Researcher: How does a nanobody grip a mostly greasy, helical surface while satisfying the few polar groups within it? That is the problem at this site on the DNA repair protein RadA from Gammaproteobacteria.

The target sequence is: MKVTETSADLALVMALLSSFRDRPLPKDVVVFGEVGLAGEIRPVPSGQERLMEAFKHGFKKAIVPAANMPKGGIEGMQIHGVKKLSEAISAFDEL

The starting nanobody is: DVQLVESGGGLVQAGGSLRLSCAASGFISIYSITYWGRQAPGKGREWVSGILVIADYIAYASSVKGRFTISRDNAKNTLYLQMNNLKPEDTALYYCARIEASLEDGTIVIPHHWGQGTQVTVSS

Predicted starting complex, target first:
Amino acid sequence: MKVTETSADLALVMALLSSFRDRPLPKDVVVFGEVGLAGEIRPVPSGQERLMEAFKHGFKKAIVPAANMPKGGIEGMQIHGVKKLSEAISAFDEL
Amino acid sequence: DVQLVESGGGLVQAGGSLRLSCAASGFISIYSITYWGRQAPGKGREWVSGILVIADYIAYASSVKGRFTISRDNAKNTLYLQMNNLKPEDTALYYCARIEASLEDGTIVIPHHWGQGTQVTVSS
């Protein structure tokens, strides 16, 4: 493996935490976001559209950059908008 | 491929200090957690301290916070555990470990790697 999309950073970190804590991610969770050097969570291109498409495909939970959250959220979807890695880790613990 | 070799264990009196080292070989992914665990006689494995590499996010078990310091030297591919104010209950086999996330054919794979451990014995 030599190629990594930075927009997948947060998903890889959540998968690491899931394995480390032996706590499976729910089947209906979507995760995306870029993780910066100081642990900041950066938005990805078309993040709101990605969230809406995920909801249409049955994803009811999300951990995504705060800047990618649509106004008012998405009815029927539990969305954790995060700005820092520490917040994403806390959101993972609530799933 | 990753290989982990611990060193620095030994016998020390209560109140003393030891510094453990864990030398890693091979490529180190930023999508990894590198950590120290320990196993005392008659007890299960206990997590001690770890680093989430991508952002140098460090955490400690409450039993060692304030006494132990985890660090790493990227140039040497080495993880350290500075153990101060050691107590008899810190007696254990200390091991380093790493989990890494990677993509294989579009699937996230999370291999685990462990060293063989180094013995720390704290006498009163």

Modeller: All the structures and binding outcomes here are computed, not measured. Numbering runs sequentially along each chain, with no antibody scheme, and mutations are always in the nanobody.

Researcher: The first candidate puts leucine in place of Glu100, methionine in place of Ser102 and serine in place of His112, all in CDR3. Glu100 grazes target Leu16, Ser102 has no lasting contact, and His112 hydrogen-bonds to target Ser19. Is it predicted to bind more strongly?

Modeller: No, it appears to bind far more weakly, so the starting design stays. No reliable pose emerges. Losing the histidine's hydrogen bond may contribute, but the mutations cannot be separated.

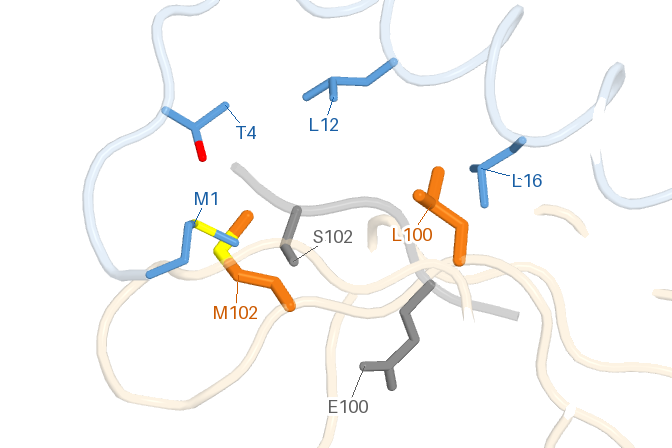
Leucine in place of Glu100 and methionine in place of Ser102, overlaid on the earlier pose, with old side chains gray, new ones orange, and target Met1, Thr4, Leu12 and Leu16 blue. The close-ups each come from a single predicted structure, whose polar contacts are dashed; the description keeps to bonds found in a majority of the models.

Researcher: Take threonine in place of Ser32, arginine in place of Ile33 and tyrosine in place of Leu52. In CDR1, Ser32 brushes target Leu16, and Ile33 rests against target Leu16 and Phe20. In CDR2, Leu52 meets target Val13 and Leu85. Is affinity gained or lost?

Modeller: Predicted affinity falls sharply, and the candidate is dropped. Its placement is uncertain, but charge or extra bulk plausibly suits this hydrophobic patch poorly.

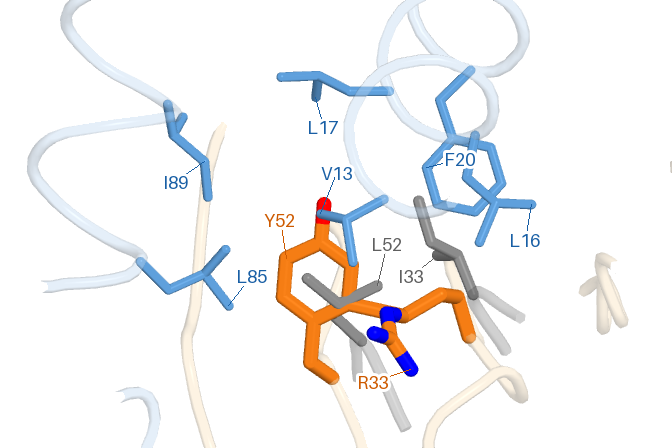
Tyrosine in place of Leu52 and arginine in place of Ile33, with target Val13, Leu16, Phe20 and Leu85.

Researcher: Asp56 in CDR2 has no persistent target contact. Does asparagine in place of Asp56 compromise recognition?

Modeller: No, predicted recognition is about the same, and the starting design stays. The neutral asparagine finds no partner either, although the binder's Leu103 now meets target Val3.

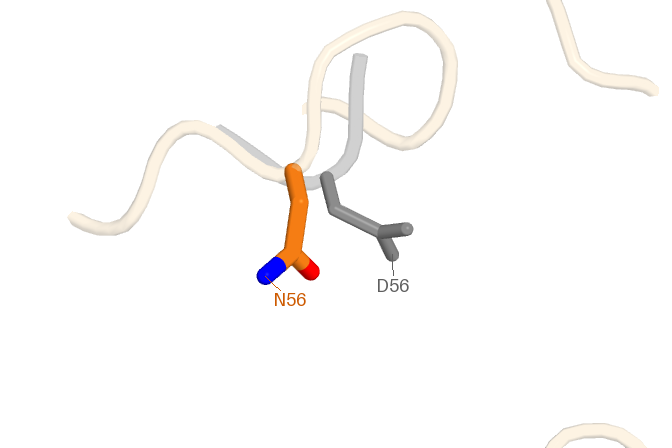
Asparagine in place of Asp56, with no target residue close enough to draw.

Researcher: Tyr31 in CDR1 hydrogen-bonds to target Asp9 and lies against both it and target Leu12. Asparagine in place of Tyr31: keep or toss?

Modeller: Toss; predicted binding is far worse, with no dependable pose. Asparagine is probably too short to reproduce the hydrogen bond, and it lacks the ring's packing surface.

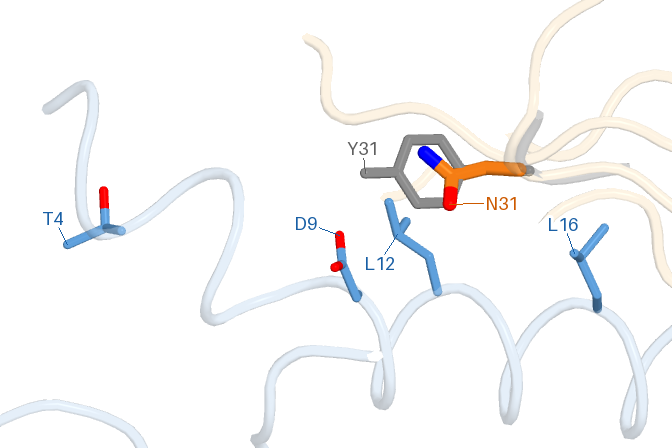
Asparagine in place of Tyr31, with target Thr4, Asp9, Leu12 and Leu16.

Researcher: Tyr35 in CDR1 sits against target Phe20. How does methionine in place of Tyr35 change affinity?

Modeller: It is predicted to lower it, so tyrosine stays. Methionine still reaches target Phe20, suggesting that an aromatic ring partners it better than a flexible chain does.

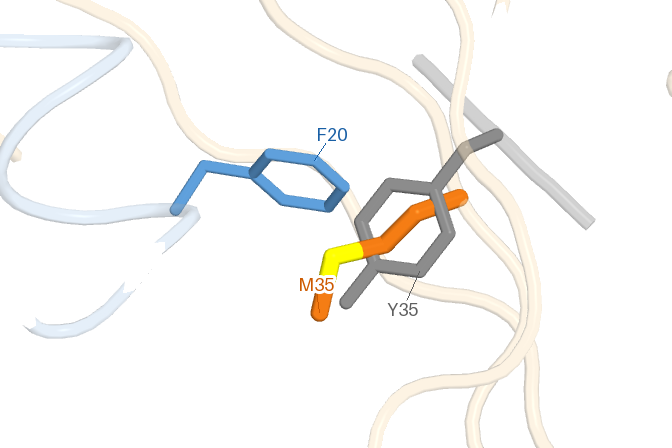
Methionine in place of Tyr35, with target Phe20.

Researcher: Consider aspartate in place of Glu100 and leucine in place of Ile110. Glu100 skims target Leu16, while Ile110 in CDR3 covers target Ala15, Leu16 and Ser19. Is stronger binding predicted?

Modeller: Yes, and this becomes the best design so far. Asp100 still skims target Leu16, and Leu110 keeps target Ala15 and Leu16 but leaves Ser19. Elsewhere, Ile33 gains target Leu17 and Ile54 loses target Asp9. Leucine's different branching may let the hydrophobic surfaces settle together, though either mutation could be responsible.

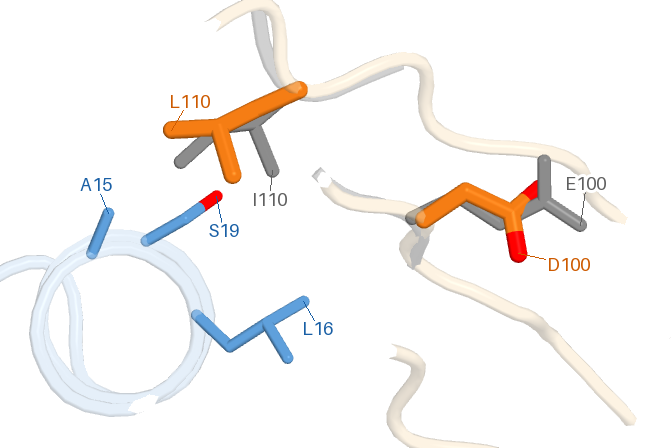
Leucine in place of Ile110 and aspartate in place of Glu100, with target Ala15, Leu16 and Ser19.

Researcher: Next come tyrosine in place of Ala55, phenylalanine in place of Tyr57 and glutamine in place of Leu103. In CDR2, Ala55 brushes target Leu37, Ala38, Gly39 and Leu85, and Tyr57 leans on target Ser86 and Ile89. Leu103 in CDR3 grazes target Thr4, Ala8 and Leu12. Does this gain or lose affinity against the best design so far?

Modeller: It loses a great deal of predicted affinity and is discarded. Tyr55 presses against target Leu85, which Leu52 no longer holds. Phe57 disengages, and Gln103 only grazes target Lys2, Ala8 and Leu12. Added bulk or the missing hydroxyl may unseat CDR2.

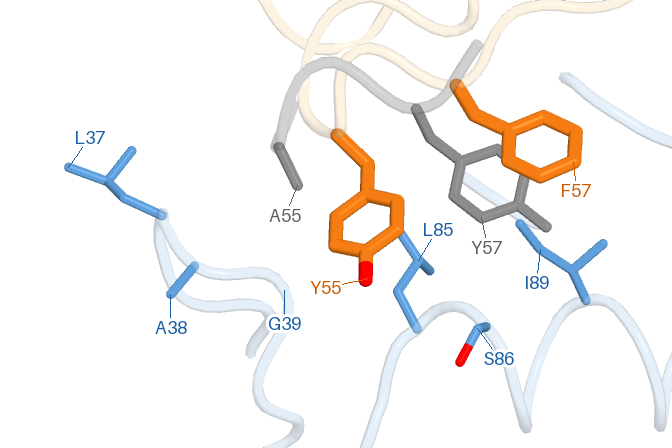
Tyrosine in place of Ala55 and phenylalanine in place of Tyr57, with target Leu37, Leu85, Ser86 and Ile89.

Researcher: Asp56 still lacks a lasting contact. In the present background, does asparagine in place of Asp56 compromise recognition?

Modeller: No, predicted recognition improves, and the mutation is kept. Asn56 has no stable partner either, so the contacts explain neither the gain nor why it was neutral earlier.

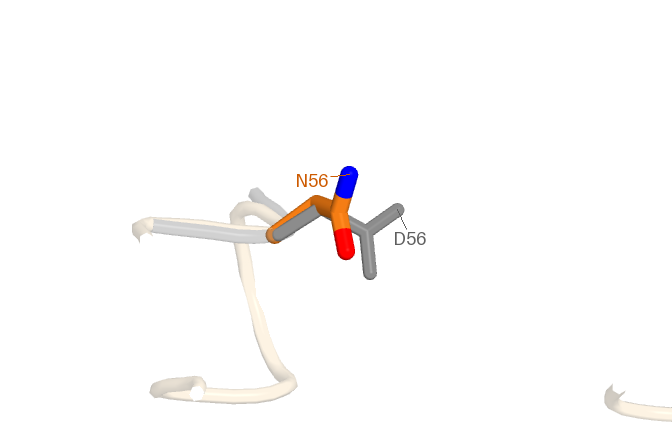
Asparagine in place of Asp56, with no target residue within drawing range.

Researcher: Now take valine in place of Tyr31, glutamate in place of Asp100 and lysine in place of Ser102. Tyr31 hydrogen-bonds to target Asp9 and covers target Leu12, Asp100 skims target Leu16, and Ser102 brushes target Leu12. Keep or toss?

Modeller: Toss; computed binding worsens greatly. Val31 meets target Leu12 and Val13 but loses the hydrogen bond. Glu100 and Lys102 retain the light contacts, while the binder's Ile99 loses target Ser19 and Phe20. Given the earlier result at position 31, losing tyrosine is the likeliest cause.

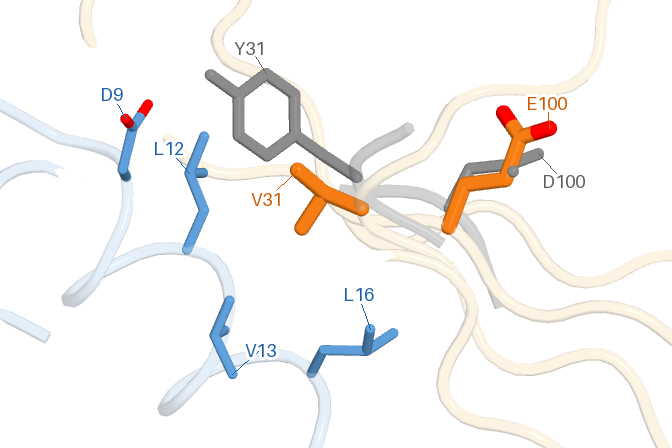
Valine in place of Tyr31 and glutamate in place of Asp100, with target Asp9, Leu12, Val13 and Leu16.

Researcher: How do isoleucine in place of Ser32, tryptophan in place of Leu52 and tryptophan in place of Ile99 change affinity? Ser32 grazes target Leu16, Leu52 contacts target Val13 and Leu85, and Ile99 in CDR3 spans target Leu16, Ser19 and Phe20.

Modeller: They are expected to lower it greatly, and none is kept. There is no trustworthy pose. The tryptophans may be too large where aliphatic side chains already fit.

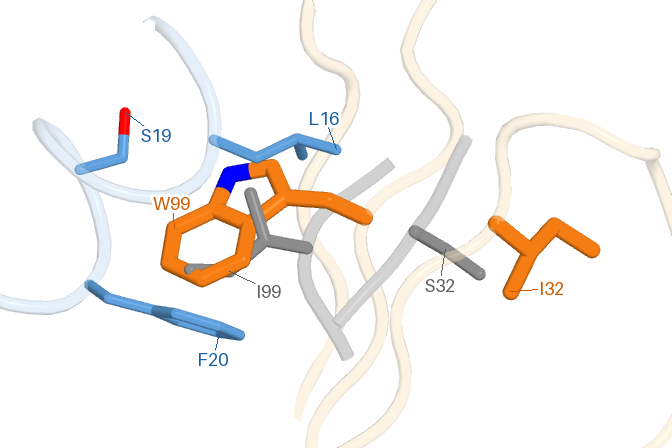
Tryptophan in place of Ile99 and isoleucine in place of Ser32, with target Leu16, Ser19 and Phe20.

Researcher: Thr34 in CDR1 has no regular target contact. Is valine in place of Thr34 predicted to strengthen binding?

Modeller: No, it appears comparable, so threonine stays. Valine is similar in shape and also stays off the target, which may be why little changes.

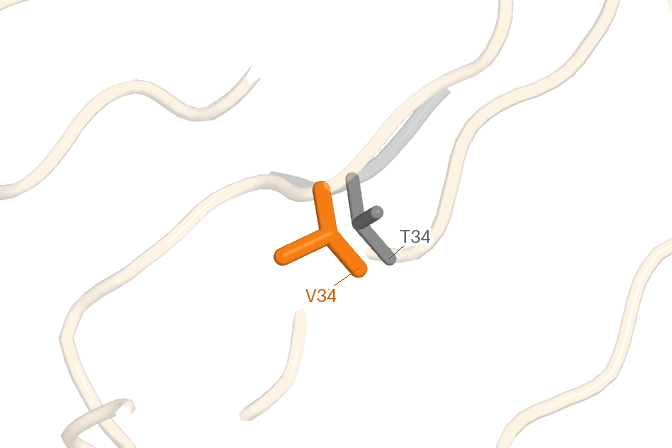
Valine in place of Thr34, with no target residue near enough to show.

Researcher: Another candidate combines proline in place of Ile28 and valine in place of Thr34, both in CDR1, with glycine in place of Asp105 in CDR3. None of the old residues consistently touches the target. Is affinity gained or lost?

Modeller: It gains predicted affinity, and all three carry forward. The new residues form no lasting contacts to explain this. Proline and glycine might favor useful loop shapes, but neither is tested alone.

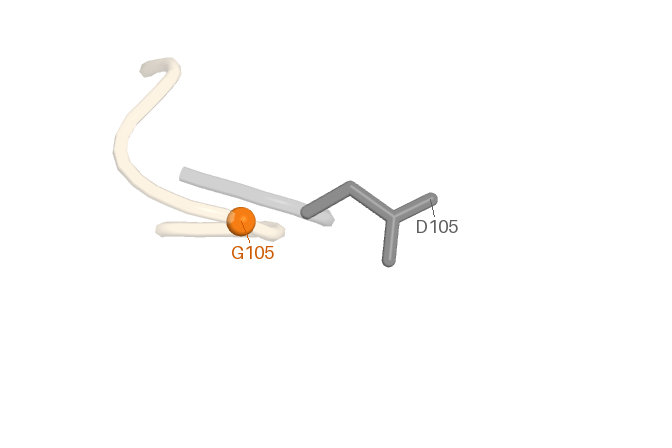
Glycine in place of Asp105, with no target residue close enough to draw.

Researcher: Do tyrosine in place of Ile30, tryptophan in place of Leu52 and histidine in place of Ala55 compromise recognition? Ile30 in CDR1 grazes target Leu37, Leu52 rests on target Val13, and Ala55 skims target Leu37, Ala38, Gly39 and Leu85.

Modeller: Yes, predicted recognition is severely compromised, and the candidate is dropped. No convincing pose emerges. Crowding would fit the other enlargements at positions 52 and 55, though each came with additional mutations.

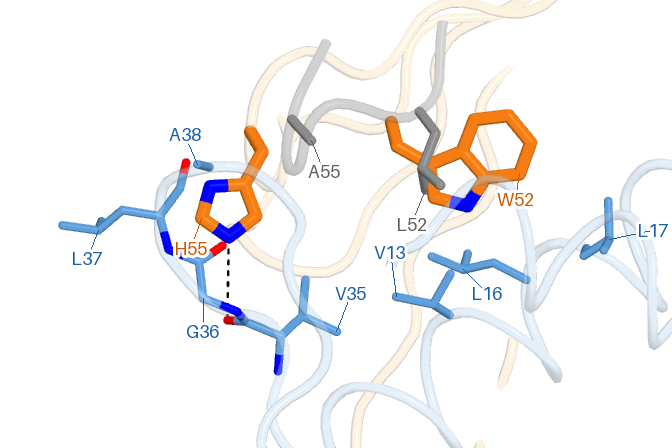
Histidine in place of Ala55 and tryptophan in place of Leu52, with target Val13, Val35, Leu37 and Ala38.

Researcher: Pro111 in CDR3 makes no sustained target contact. Arginine in place of Pro111: keep or toss?

Modeller: Keep; modelled binding improves. Arg111 does not engage the target, but neighboring His112 regains its hydrogen bond to target Ser19, while Leu110 loses target Leu16. Removing proline may free the backbone to position the histidine.

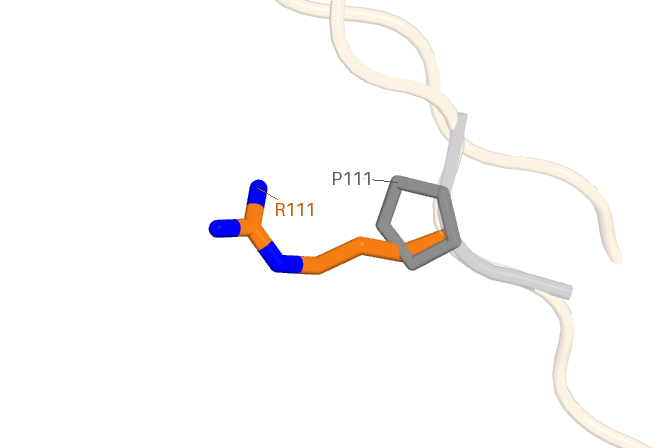
Arginine in place of Pro111, with no target residue within drawing range.

Researcher: Leu103 now rests against target Ala8, and Gly105 has no stable contact. How do aspartate in place of Leu103 and aspartate in place of Gly105 change affinity?

Modeller: They lower predicted affinity, so neither is kept. Asp103 only brushes target Ala8 and Leu12, and Asp105 stays unengaged. Trading hydrophobic contact for charge may be costly, as may losing glycine's flexibility.

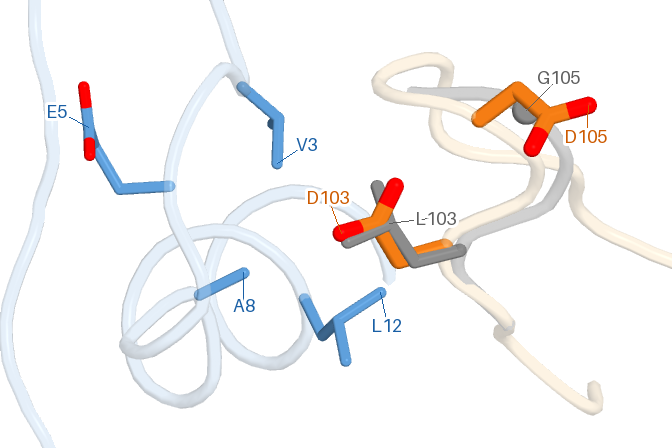
Aspartate in place of both Leu103 and Gly105, with target Val3, Glu5, Ala8 and Leu12.

Researcher: Consider glutamate in place of Asp100, aspartate in place of Gly105 and isoleucine in place of Leu110. Asp100 grazes target Leu16, Gly105 has no regular partner, and Leu110 meets target Ala15. Is stronger binding predicted?

Modeller: No, it appears weaker, and these reversions are dropped. Glu100 still grazes target Leu16, Asp105 remains unengaged, and Ile110 adds target Ser19. Ile54 regains target Asp9, while Ile33 loses target Leu17. This undoes the earlier contact shift, hinting that it was useful, though Asp105 may also contribute.

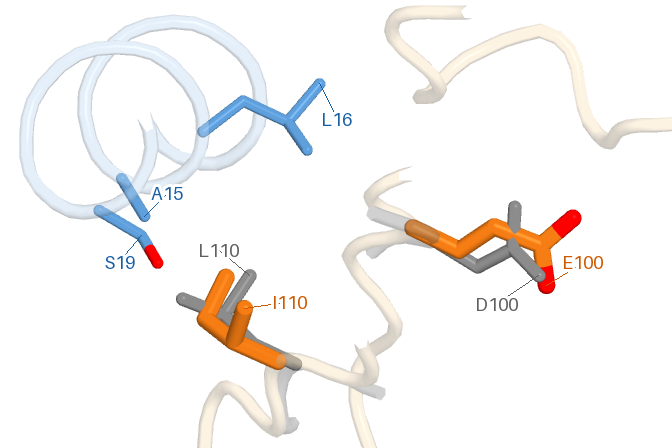
Isoleucine in place of Leu110 and glutamate in place of Asp100, with target Ala15, Leu16 and Ser19.

Researcher: Which design is best overall?

Modeller: The one carrying Pro28, Val34, Asn56, Asp100, Gly105, Leu110 and Arg111. It is predicted to bind far better than the start, with a confidently modelled interface.

Its sequence is: DVQLVESGGGLVQAGGSLRLSCAASGFPSIYSIVYWGRQAPGKGREWVSGILVIANYIAYASSVKGRFTISRDNAKNTLYLQMNNLKPEDTALYYCARIDASLEGGTIVLRHHWGQGTQVTVSS

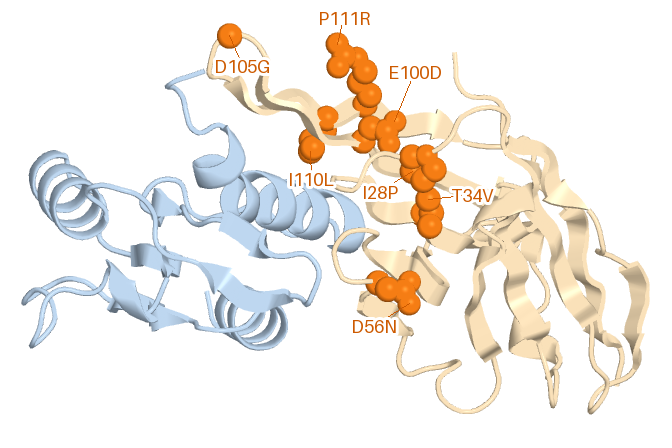
The whole final complex, with the target pale blue, the binder pale orange and side chains that differ from the start as orange spheres.

Researcher: What does this target want from a binder?

Modeller: The predictions favor compact aliphatic side chains over its hydrophobic face. Ile33, Ile99 and Ala101 surround target Leu16, Leu52 meets target Val13, and Ile54 meets target Val35. Leu103 reaches target Ala8, while Ile108 and Leu110 cover target Ala15.

They also favor aromatic rings, with Tyr35 and framework Trp47 against target Phe20, and Tyr57 against target Ser86 and Ile89. The polar groups need well-placed partners: His112 for target Ser19 and, most clearly, Tyr31 for target Asp9. Several gains come from loop positions without direct contacts, possibly through loop shape.

The predictions argue against replacing Tyr31 or Tyr35. Less certainly, because those mutations came in groups, they disfavor charge at binder positions 33 and 103 and large rings at 52, 55 and 99.